# Side-chain swaps in a minibinder against an HTH cro/C1-type protein

The target was an HTH cro/C1-type domain-containing protein from Bacillota.

Target sequence: MKPASSYIRLNLSNFLRLQGDMTEVEMARTLNVSRTQLWRIKRKNSAVGQEFIMKFKNAFPDEPFEDYFFVESVMLNQHHACVKHIS

Starting binder sequence: MSKKLKKFIKKLRKLIKEVEKLIDELEEKGDKSLAKRLRRRVETQKKIIEAIEENPDDISDEDIQVILIYVLFVLIDIKKLLIKEIKKLNQ

Predicted starting complex, target first:
């Protein structure tokens, strides 16, 4: 089976701006995730899953989803204009 | 495209109809500017689904699922905003 070439990723710049002065411990507690999970999500090229997205939406219900998450695709941009318009 | 993904698309189209009804309600209650902006965001999601259905062999099922999950969360976000704003206008 071929692995997926499309991933939902975190907009790290906006996420860091939202975290602001919160420590990693404080942010992890706010999101209800472990510090290890938070570290993994903040790594370059990490993909996020539905569970993290729901935790984010629960912690920050007024933050627009589209400002913090985007689809990254290597192959779709060559065949589908709609992927370039998702974020 | 798998039967599971076709079922997912059907659920998304049902959600879109629900969201469009809420947008119509928001517009009737006087917030025409927000209704216009939200209608545009919903239309973008509809076009994404249409593009997938027009050329399903161009995209793997795994990639389609990722895109549809993104569409779902955009629509959920819009629905939550609509419910909140309509509630404010009813007060």
């Amino acid at each position: 089976m071929k692995p997926a070439s499309s991933y939902i990723r975190l907009n790290l710049s906006n996420f860091l701006r939202l975290q602001g002065d919160m420590t990693e411990v404080e942010m992890a507690r706010t999101l209800n995730v472990s510090r290890t999970q938070l570290w993994r999500i903040k790594r370059k090229n990490s993909a996020v899953g539905q569970e993290f997205i729901m935790k984010f939406k629960n912690a920050f219900p007024d933050e627009p989803f589209e400002d913090y998450f985007f689809v990254e695709s290597v192959m779709l941009n060559q065949h589908h204009a709609c992927v370039k318009h998702i974020s | 495209m798998s039967k599971k993904l076709k079922k997912f698309i059907k659920k998304l189209r049902k959600l879109i109809k629900e969201v469009e009804k809420l947008i119509d309600e928001l517009e009737e209650k006087g917030d025409k500017s927000l209704a216009k902006r939200l209608r545009r965001r919903v239309e973008t999601q509809k076009k994404i689904i249409e593009a997938i259905e027009e050329n399903p062999d161009d995209i793997s099922d795994e990639d389609i699922q990722v895109i549809l999950i993104y569409v779902l969360f955009v629509l959920i976000d819009i629905k939550k905003l609509l419910i909140k704003e309509i509630k404010k206008l009813n007060q």

Every structure and every change in binding described here was predicted by computation, not measured.

Round 1. Swapping the binder's Asp77 to Leu and Lys84 to Tyr severely compromised predicted affinity, and the starting design remained the incumbent. Both positions lay on helix 3. Asp77 had formed a salt bridge with the target's Lys57 and a hydrogen bond to the backbone of its Phe65, while Lys84 had paired with target Asp62. The variant could not be placed reliably, perhaps because neither replacement could form a salt bridge.

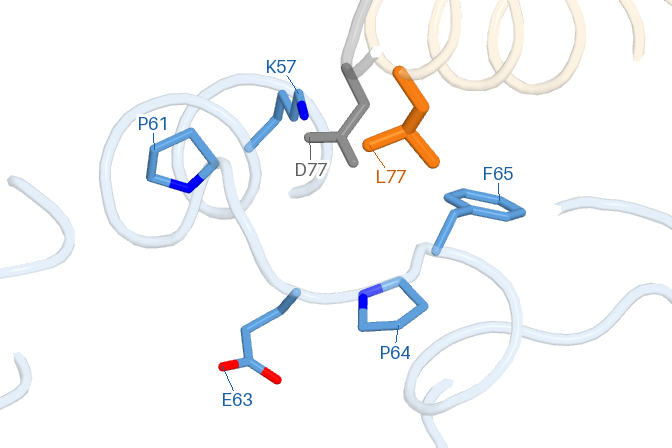
Asp77 to Leu near target Lys57, Glu63 and Phe65, with the old side chain gray, the new one orange and target residues blue. Only one of the repeated predictions is pictured each time, with dashes for its possible hydrogen bonds; the discussion ignores those that don't recur across predictions.

Round 2. Against the incumbent, Arg41 to Glu with Lys84 to Ala likely lost on binding by a wide margin. Arg41, on helix 2, had formed a salt bridge with target Glu66, so the swap risked setting acid against acid. Alanine also gave up the pairing with target Asp62. No dependable pose emerged, and the two losses could not be separated.

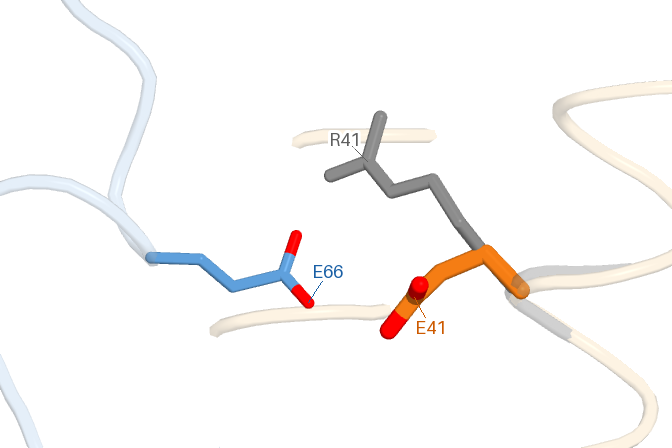
Arg41 to Glu beside target Glu66, with the variant laid onto the earlier pose.

Round 3. Once Asp58 to His, Ile67 to Arg, Tyr70 to Glu and Phe73 to Trp were introduced, the modelled interaction weakened greatly. Asp58, in a loop, had made no lasting contact, but on helix 3 Ile67 had rested on target Ile86, Tyr70 on target Phe65, Phe70, Val71 and Ile86, and Phe73 on a patch including target Ile53, Met54 and Phe65. Two charges and a larger ring probably suited these nonpolar surfaces poorly, though the variant's placement was too uncertain to tell.

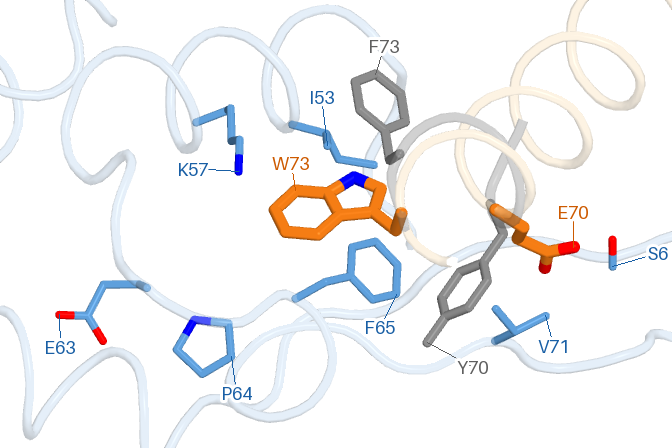
Phe73 to Trp and Tyr70 to Glu among target Ile53, Lys57, Phe65 and Val71.

Round 4. Computationally, the binder carrying Asp63 to Asn bound far more favorably, and it became the incumbent. The aspartate, on helix 3, had hydrogen-bonded to the target strand at Ser5 and Ser6, whereas asparagine lay against Tyr7. The pose shifted, bringing the binder's Ile48 onto target Val71 and Leu76 and its Ile52 onto Met75, while its Val66 and Val74 gave up some packing. Removing the charge may have let the binder settle where helix 2 could add nonpolar contact.

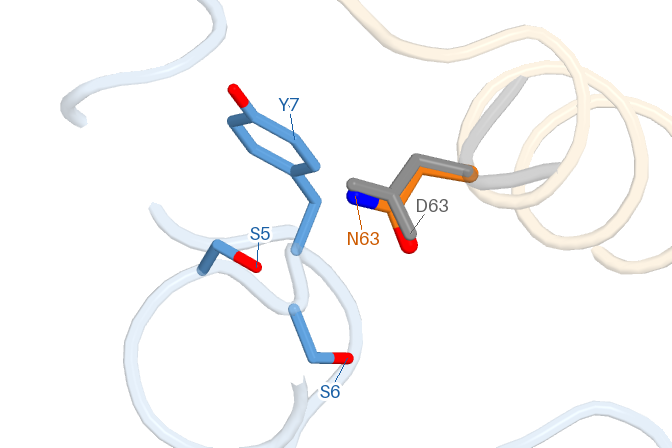
Asp63 to Asn by target Ser5, Ser6 and Tyr7, with the old binder laid onto the new pose.

Round 5. Introducing Ile48 to Thr and Tyr70 to Phe lowered predicted binding, and the pair was dropped. Phenylalanine kept the tyrosine's packing partners but lost its hydrogen bond to the backbone of target Phe69. The smaller, more polar threonine no longer held target Val71 and Leu76, and in a shifted pose the binder's Ile52 and Ile67 left Met75. Either the packing or the hydrogen bond could have accounted for the loss.

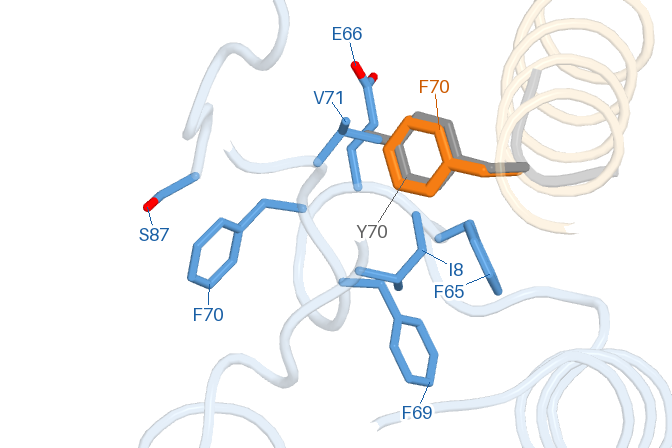
Tyr70 to Phe among target Ile8, Phe65, Phe69, Phe70 and Val71.

Round 6. For Phe73 to Tyr with Asp77 to Ser, the predicted change in binding was a large decrease. Tyrosine touched the same target residues as before: Ile53, Met54, Lys57 and Phe65. Serine, short and neutral, only grazed the target, forfeiting both the Lys57 salt bridge and the hydrogen bond to the Phe65 backbone. That was the more visible cost, although a hydroxyl in a largely nonpolar patch may have added to it.

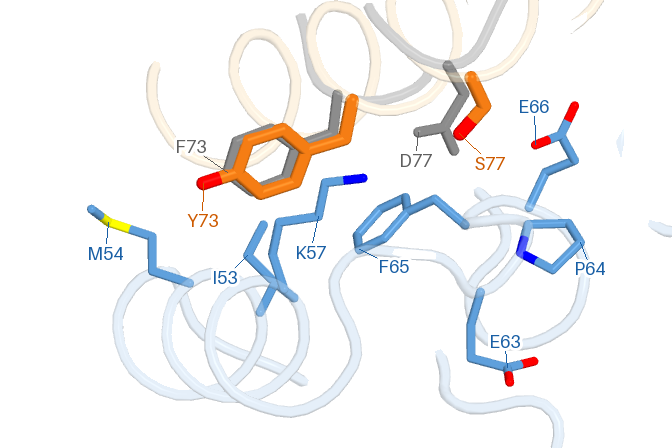
Phe73 to Tyr and Asp77 to Ser near target Ile53, Met54, Lys57 and Phe65.

Round 7. Swapping Ile59 to Leu, Gln65 to Tyr, Val74 to Ile and Lys80 to Phe compromised predicted affinity, and the incumbent stayed. Tyr65 preserved a hydrogen bond to target Gln50, Ile74 reached target Phe65 as well as Glu66, and position 80 remained out of contact. In the loop, however, Leu59 lost the isoleucine's hold on target Tyr7 and Met75. The pose moved, and although Asn63 gained contacts along target Ala4 to Ser6, the binder's Ile48 and Ile52 lost their packing, a seemingly poor trade.

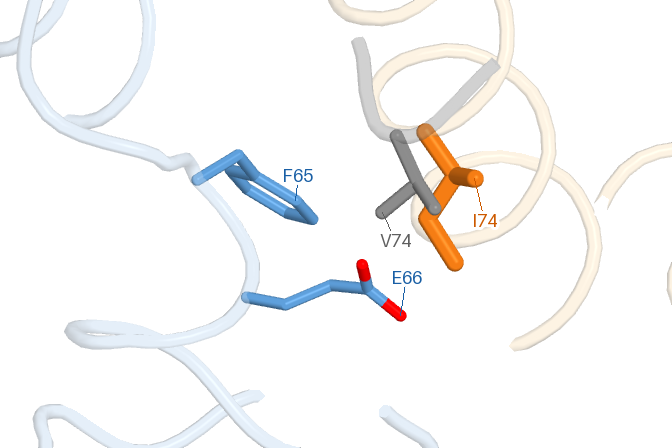
Val74 to Ile beside target Phe65 and Glu66.

Round 8. Against the incumbent, Val66 to Met likely lost heavily on binding. Valine, on helix 3, had touched target Gln50, and methionine extended to Ile8 and Gly49 as well. Yet the binder's Ile48 came away from target Val71 and Leu76, and its Tyr70 exchanged a backbone hydrogen bond with Phe69 for one with Ile86. The longer side chain may have been too bulky here, gaining local contacts at the expense of the wider fit.

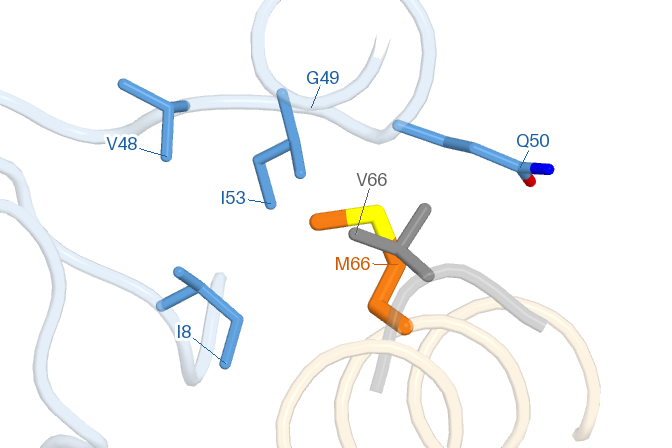
Val66 to Met near target Ile8, Gly49 and Gln50.

Round 9. Once Arg41 to Phe, Gln45 to Phe, Tyr70 to Leu and Phe73 to Tyr were introduced, the modelled interaction weakened sharply. Gln45 had only brushed target Glu66, but Arg41 had supplied a salt bridge to it that phenylalanine could not. Leucine also removed the ring from the target's cluster of Phe65, Phe69 and Phe70, and position 73 gained a hydroxyl. With no trustworthy pose, no single swap could be blamed.

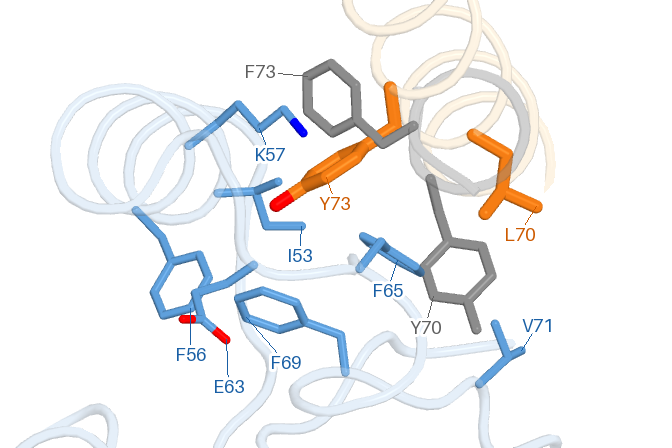
Phe73 to Tyr and Tyr70 to Leu among target Ile53, Lys57, Phe65, Phe69 and Val71.

Round 10. Computationally, the binder carrying Glu18 to Lys and Ile69 to Thr bound more favorably, and both swaps passed into the new incumbent. Position 18, on helix 1, stayed clear of the target. On helix 3, Ile69 had simply leaned on target Gln50, whereas threonine also hydrogen-bonded to it and touched Ile53. The binder's Gln65 lost its own bond to Gln50, and Val66 gained target Ile8 and Gly49. A small hydroxyl-bearing residue plausibly suited this partly polar spot, though an effect of the charge reversal at 18 could not be excluded.

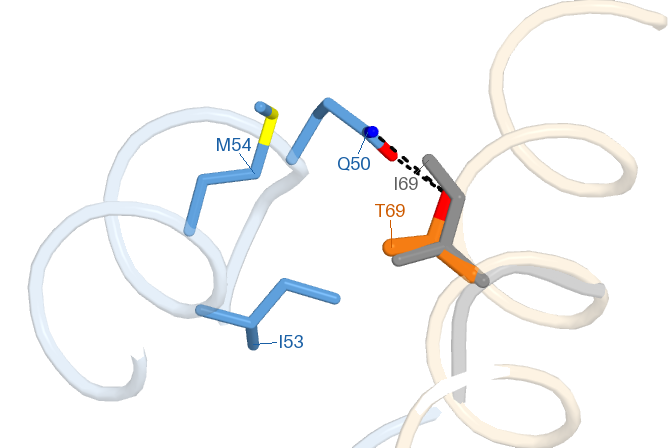
Ile69 to Thr beside target Gln50, Ile53 and Met54.

Round 11. Introducing Tyr70 to Asp and Phe73 to Glu drastically lowered predicted binding. The two rings had covered target Ile8, Ile53, Met54, Phe65, Phe69, Phe70 and Val71, and without them no convincing complex formed. Carboxylates are costly to strip of water, and this hydrophobic surface presumably offered little in return.

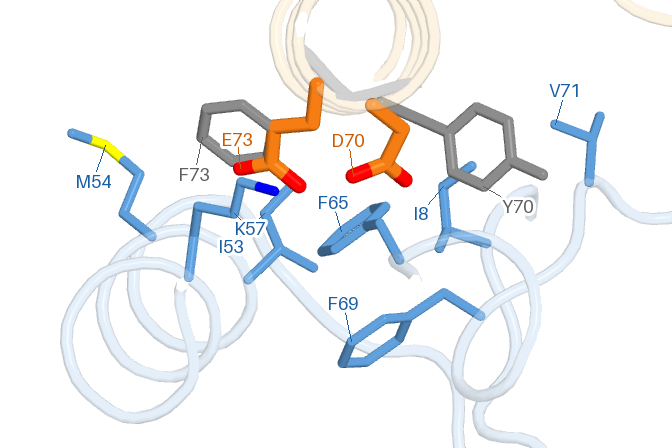
Tyr70 to Asp and Phe73 to Glu, laid onto the earlier pose, near target Ile8, Ile53, Met54 and Phe65.

Round 12. For Asp58 to Phe with Tyr70 to Phe, the predicted change in binding was negligible, and the incumbent stayed. Phe58 only skimmed target Tyr7 and Gln78, and the neighboring Ile59 lost target Met75. The binder's Phe70 kept all five packing partners of the tyrosine, which in this incumbent had no steady hydrogen bond to lose. The ring appeared to matter more than its hydroxyl.

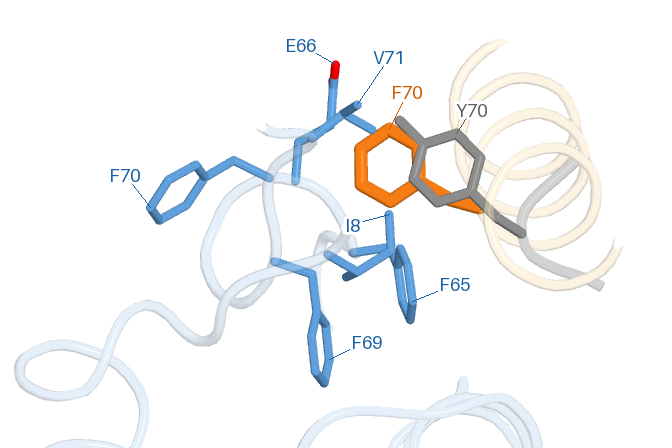
Tyr70 to Phe against target Ile8, Phe65, Phe69, Phe70 and Val71.

Round 13. Swapping Arg41 to Lys, Ile52 to Leu, Glu62 to Met and Tyr70 to Ala badly compromised predicted affinity. Lysine maintained the salt bridge with target Glu66, and position 62 made no lasting contact in either form. Leu52 lost target Met75, while Ala70 retained only Phe65 of the ring's five target partners. Emptying that hydrophobic site was the likeliest cause, though it was not tested alone.

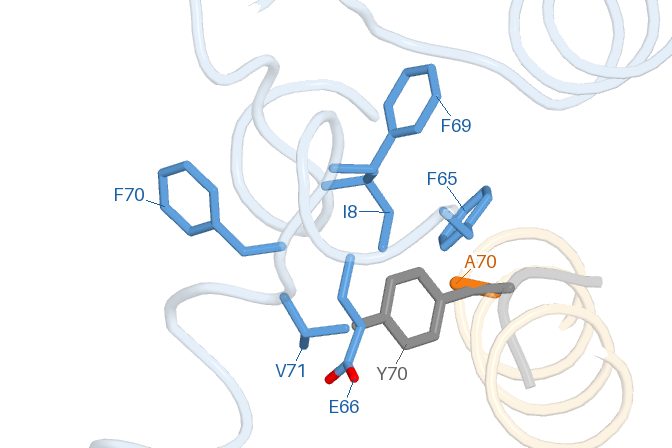
Tyr70 to Ala amid target Ile8, Phe65, Phe69, Phe70 and Val71.

Round 14. Against the incumbent, Gln65 to Ala likely lost on binding. At this helix 3 position, glutamine and alanine alike made only glancing contact with target Gln50, so the contacts did not explain the decline.

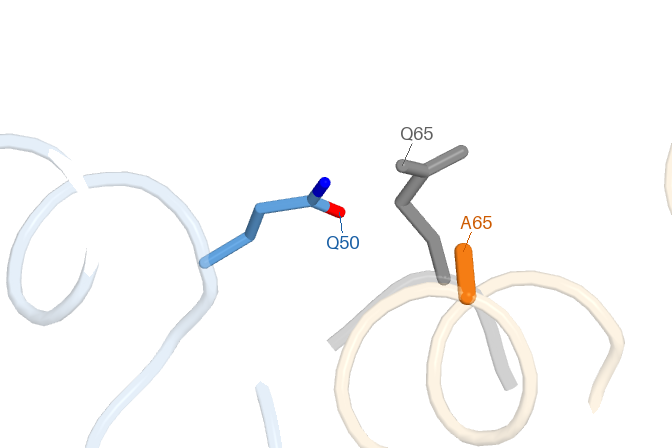
Gln65 to Ala beside target Gln50.

Round 15. Once Ala51 to Asn, Ile52 to Thr, Ile67 to Phe and Thr69 to Val were introduced, the modelled interaction weakened greatly. The two polar replacements on helix 2 lost touch with target Met75. Phe67 also left Met75, spreading over target Ser6, Tyr7, Ile8 and Val71, and in the shifted pose the binder's Ile59 and Asn63 lost Tyr7. Valine, shaped like threonine but lacking its hydroxyl, could not hydrogen-bond to target Gln50, although the binder's Gln65 resumed doing so. The larger ring's new contacts evidently did not offset the combined losses.

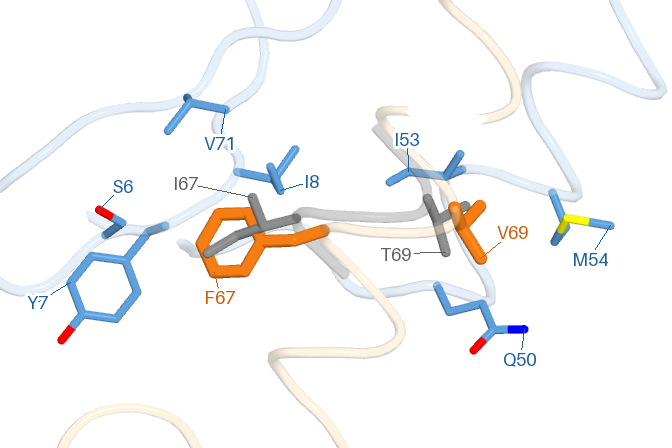
Ile67 to Phe and Thr69 to Val near target Ser6, Tyr7, Ile8, Gln50 and Val71.

Round 16. Computationally, the binder carrying Thr44 to Ser, Ala51 to Met, Tyr70 to Phe and Leu81 to Glu bound more favorably, and it took over as incumbent with all four swaps. Positions 44 and 81 had no steady partner before or after. Where Ala51 had scarcely reached target Met75, methionine packed against Ile86, and the binder's Phe70 added target Glu66 and Ser87 to the tyrosine's contacts. Ile48 also reached target Ser87, Ile59 moved from Tyr7 and Met75 to Ser6, Ile67 left Tyr7, and Asn63 hydrogen-bonded to the Ser6 backbone. Engaging the target's C-terminal end may have helped, but the credit belonged to the set.

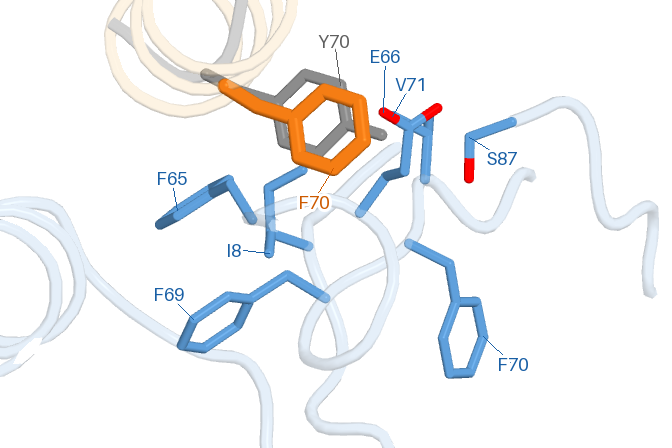
Tyr70 to Phe among target Ile8, Phe65, Glu66, Phe69, Phe70, Val71 and Ser87.

Round 17. Introducing Val66 to Thr left predicted binding essentially intact, and valine was retained. Threonine kept the packing against target Ile8, Gly49 and Gln50 and added a hydrogen bond to the Gln50 backbone. Elsewhere, the binder's Met51 gained target Ser6 while its Ile48 lost Ser87. Set beside the methionine of round 8, this suggested that size mattered more than polarity at position 66.

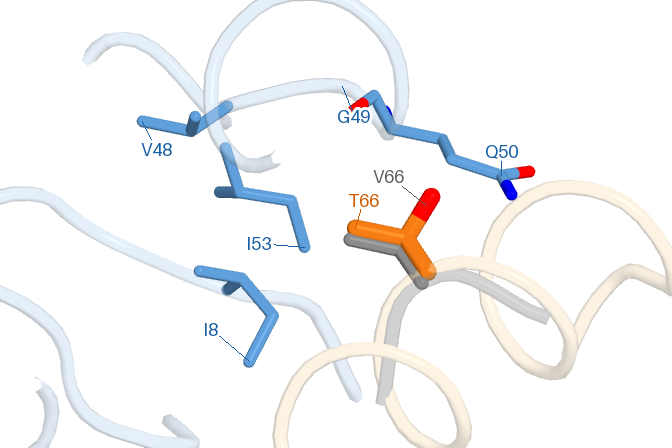
Val66 to Thr near target Ile8, Gly49 and Gln50.

Round 18. For Asp58 to Phe with Val66 to Thr, no appreciable change in binding was predicted, and neither swap was kept. Asp58 had hovered at the edge of target Ala4 and Ser5, whereas phenylalanine lay on Pro3 and Ala4. Thr66 again bonded to the target's Gln50 backbone, while the binder's Phe70 lost target Glu66. The added contacts brought no evident net gain.

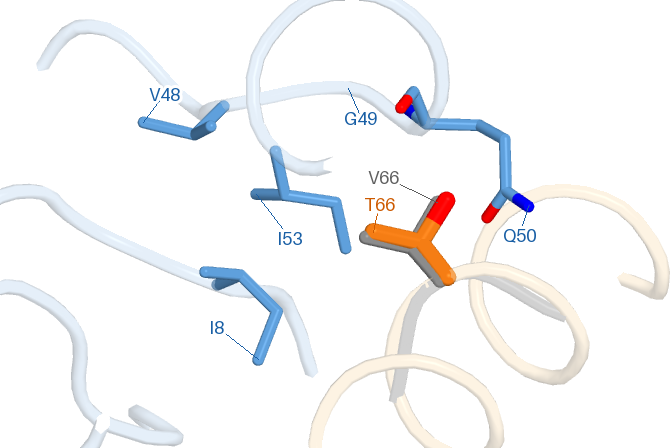
Val66 to Thr alongside target Ile8, Val48, Gly49, Gln50 and Ile53.

Round 19. The Asp58 to Phe swap, made alone, spared predicted affinity without improving it, and the incumbent stood. The ring rested on target Pro3, where aspartate had made only marginal contact with Ala4 and Ser5. This N-terminal stretch may have been too exposed or mobile to reward extra packing.

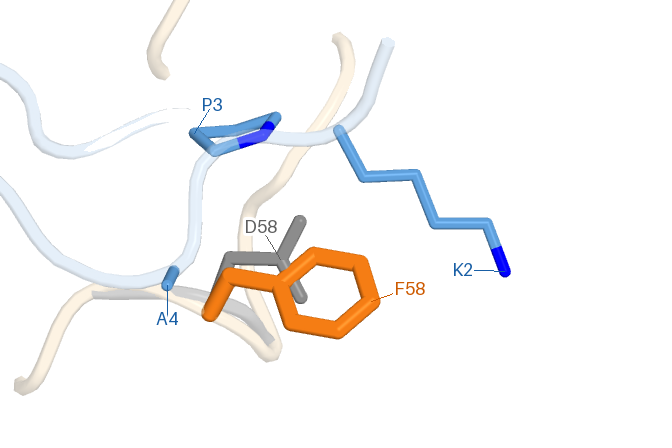
Asp58 to Phe by target Lys2, Pro3 and Ala4.

The best design overall came from round 16. It had a confidently modelled interface and was predicted to bind far better than the start. It carried Asp63 to Asn from round 4, Glu18 to Lys and Ile69 to Thr from round 10, and Thr44 to Ser, Ala51 to Met, Tyr70 to Phe and Leu81 to Glu.

Final binder sequence: MSKKLKKFIKKLRKLIKKVEKLIDELEEKGDKSLAKRLRRRVESQKKIIEMIEENPDDISDENIQVILTFVLFVLIDIKKELIKEIKKLNQ

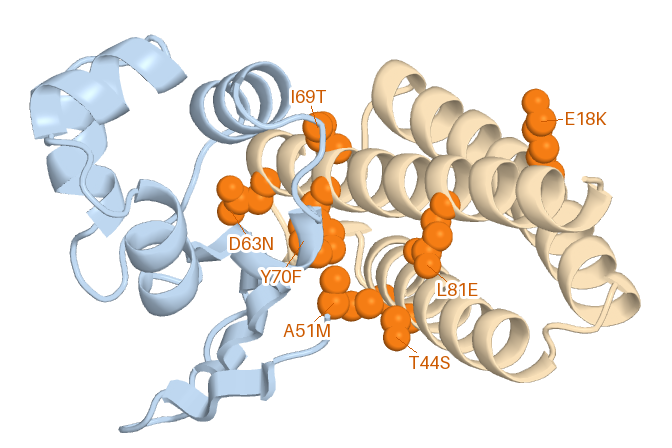
The final complex, with the target pale blue, the binder pale orange and side chains that differ from the start as orange spheres.

For this target, the predictions favored two aromatic rings on the binder's helix 3: Phe or Tyr at 70, against target Ile8, Phe65, Phe69, Phe70 and Val71, and Phe at 73, against Ile53, Met54, Lys57 and Phe65. Complementary charges flanked them, with Asp77 meeting target Lys57 and Arg41 meeting Glu66. The models also preferred neutral Asn to Asp at 63 beside the target's N-terminal strand, compact Val or Thr at 66, and Gln to Ala at 65. Thr69, bonded to target Gln50, and nonpolar residues at 48, 51, 59 and 67 completed the interface, though their support came from combined swaps.

The predictions disfavored methionine at 66 and, always alongside other changes, acids or small residues in place of the rings, Tyr or Trp at 73, polar residues at 48 or 52, and loss of the salt bridges at 41 or 77. An extra ring at 58 was tolerated but brought no predicted gain.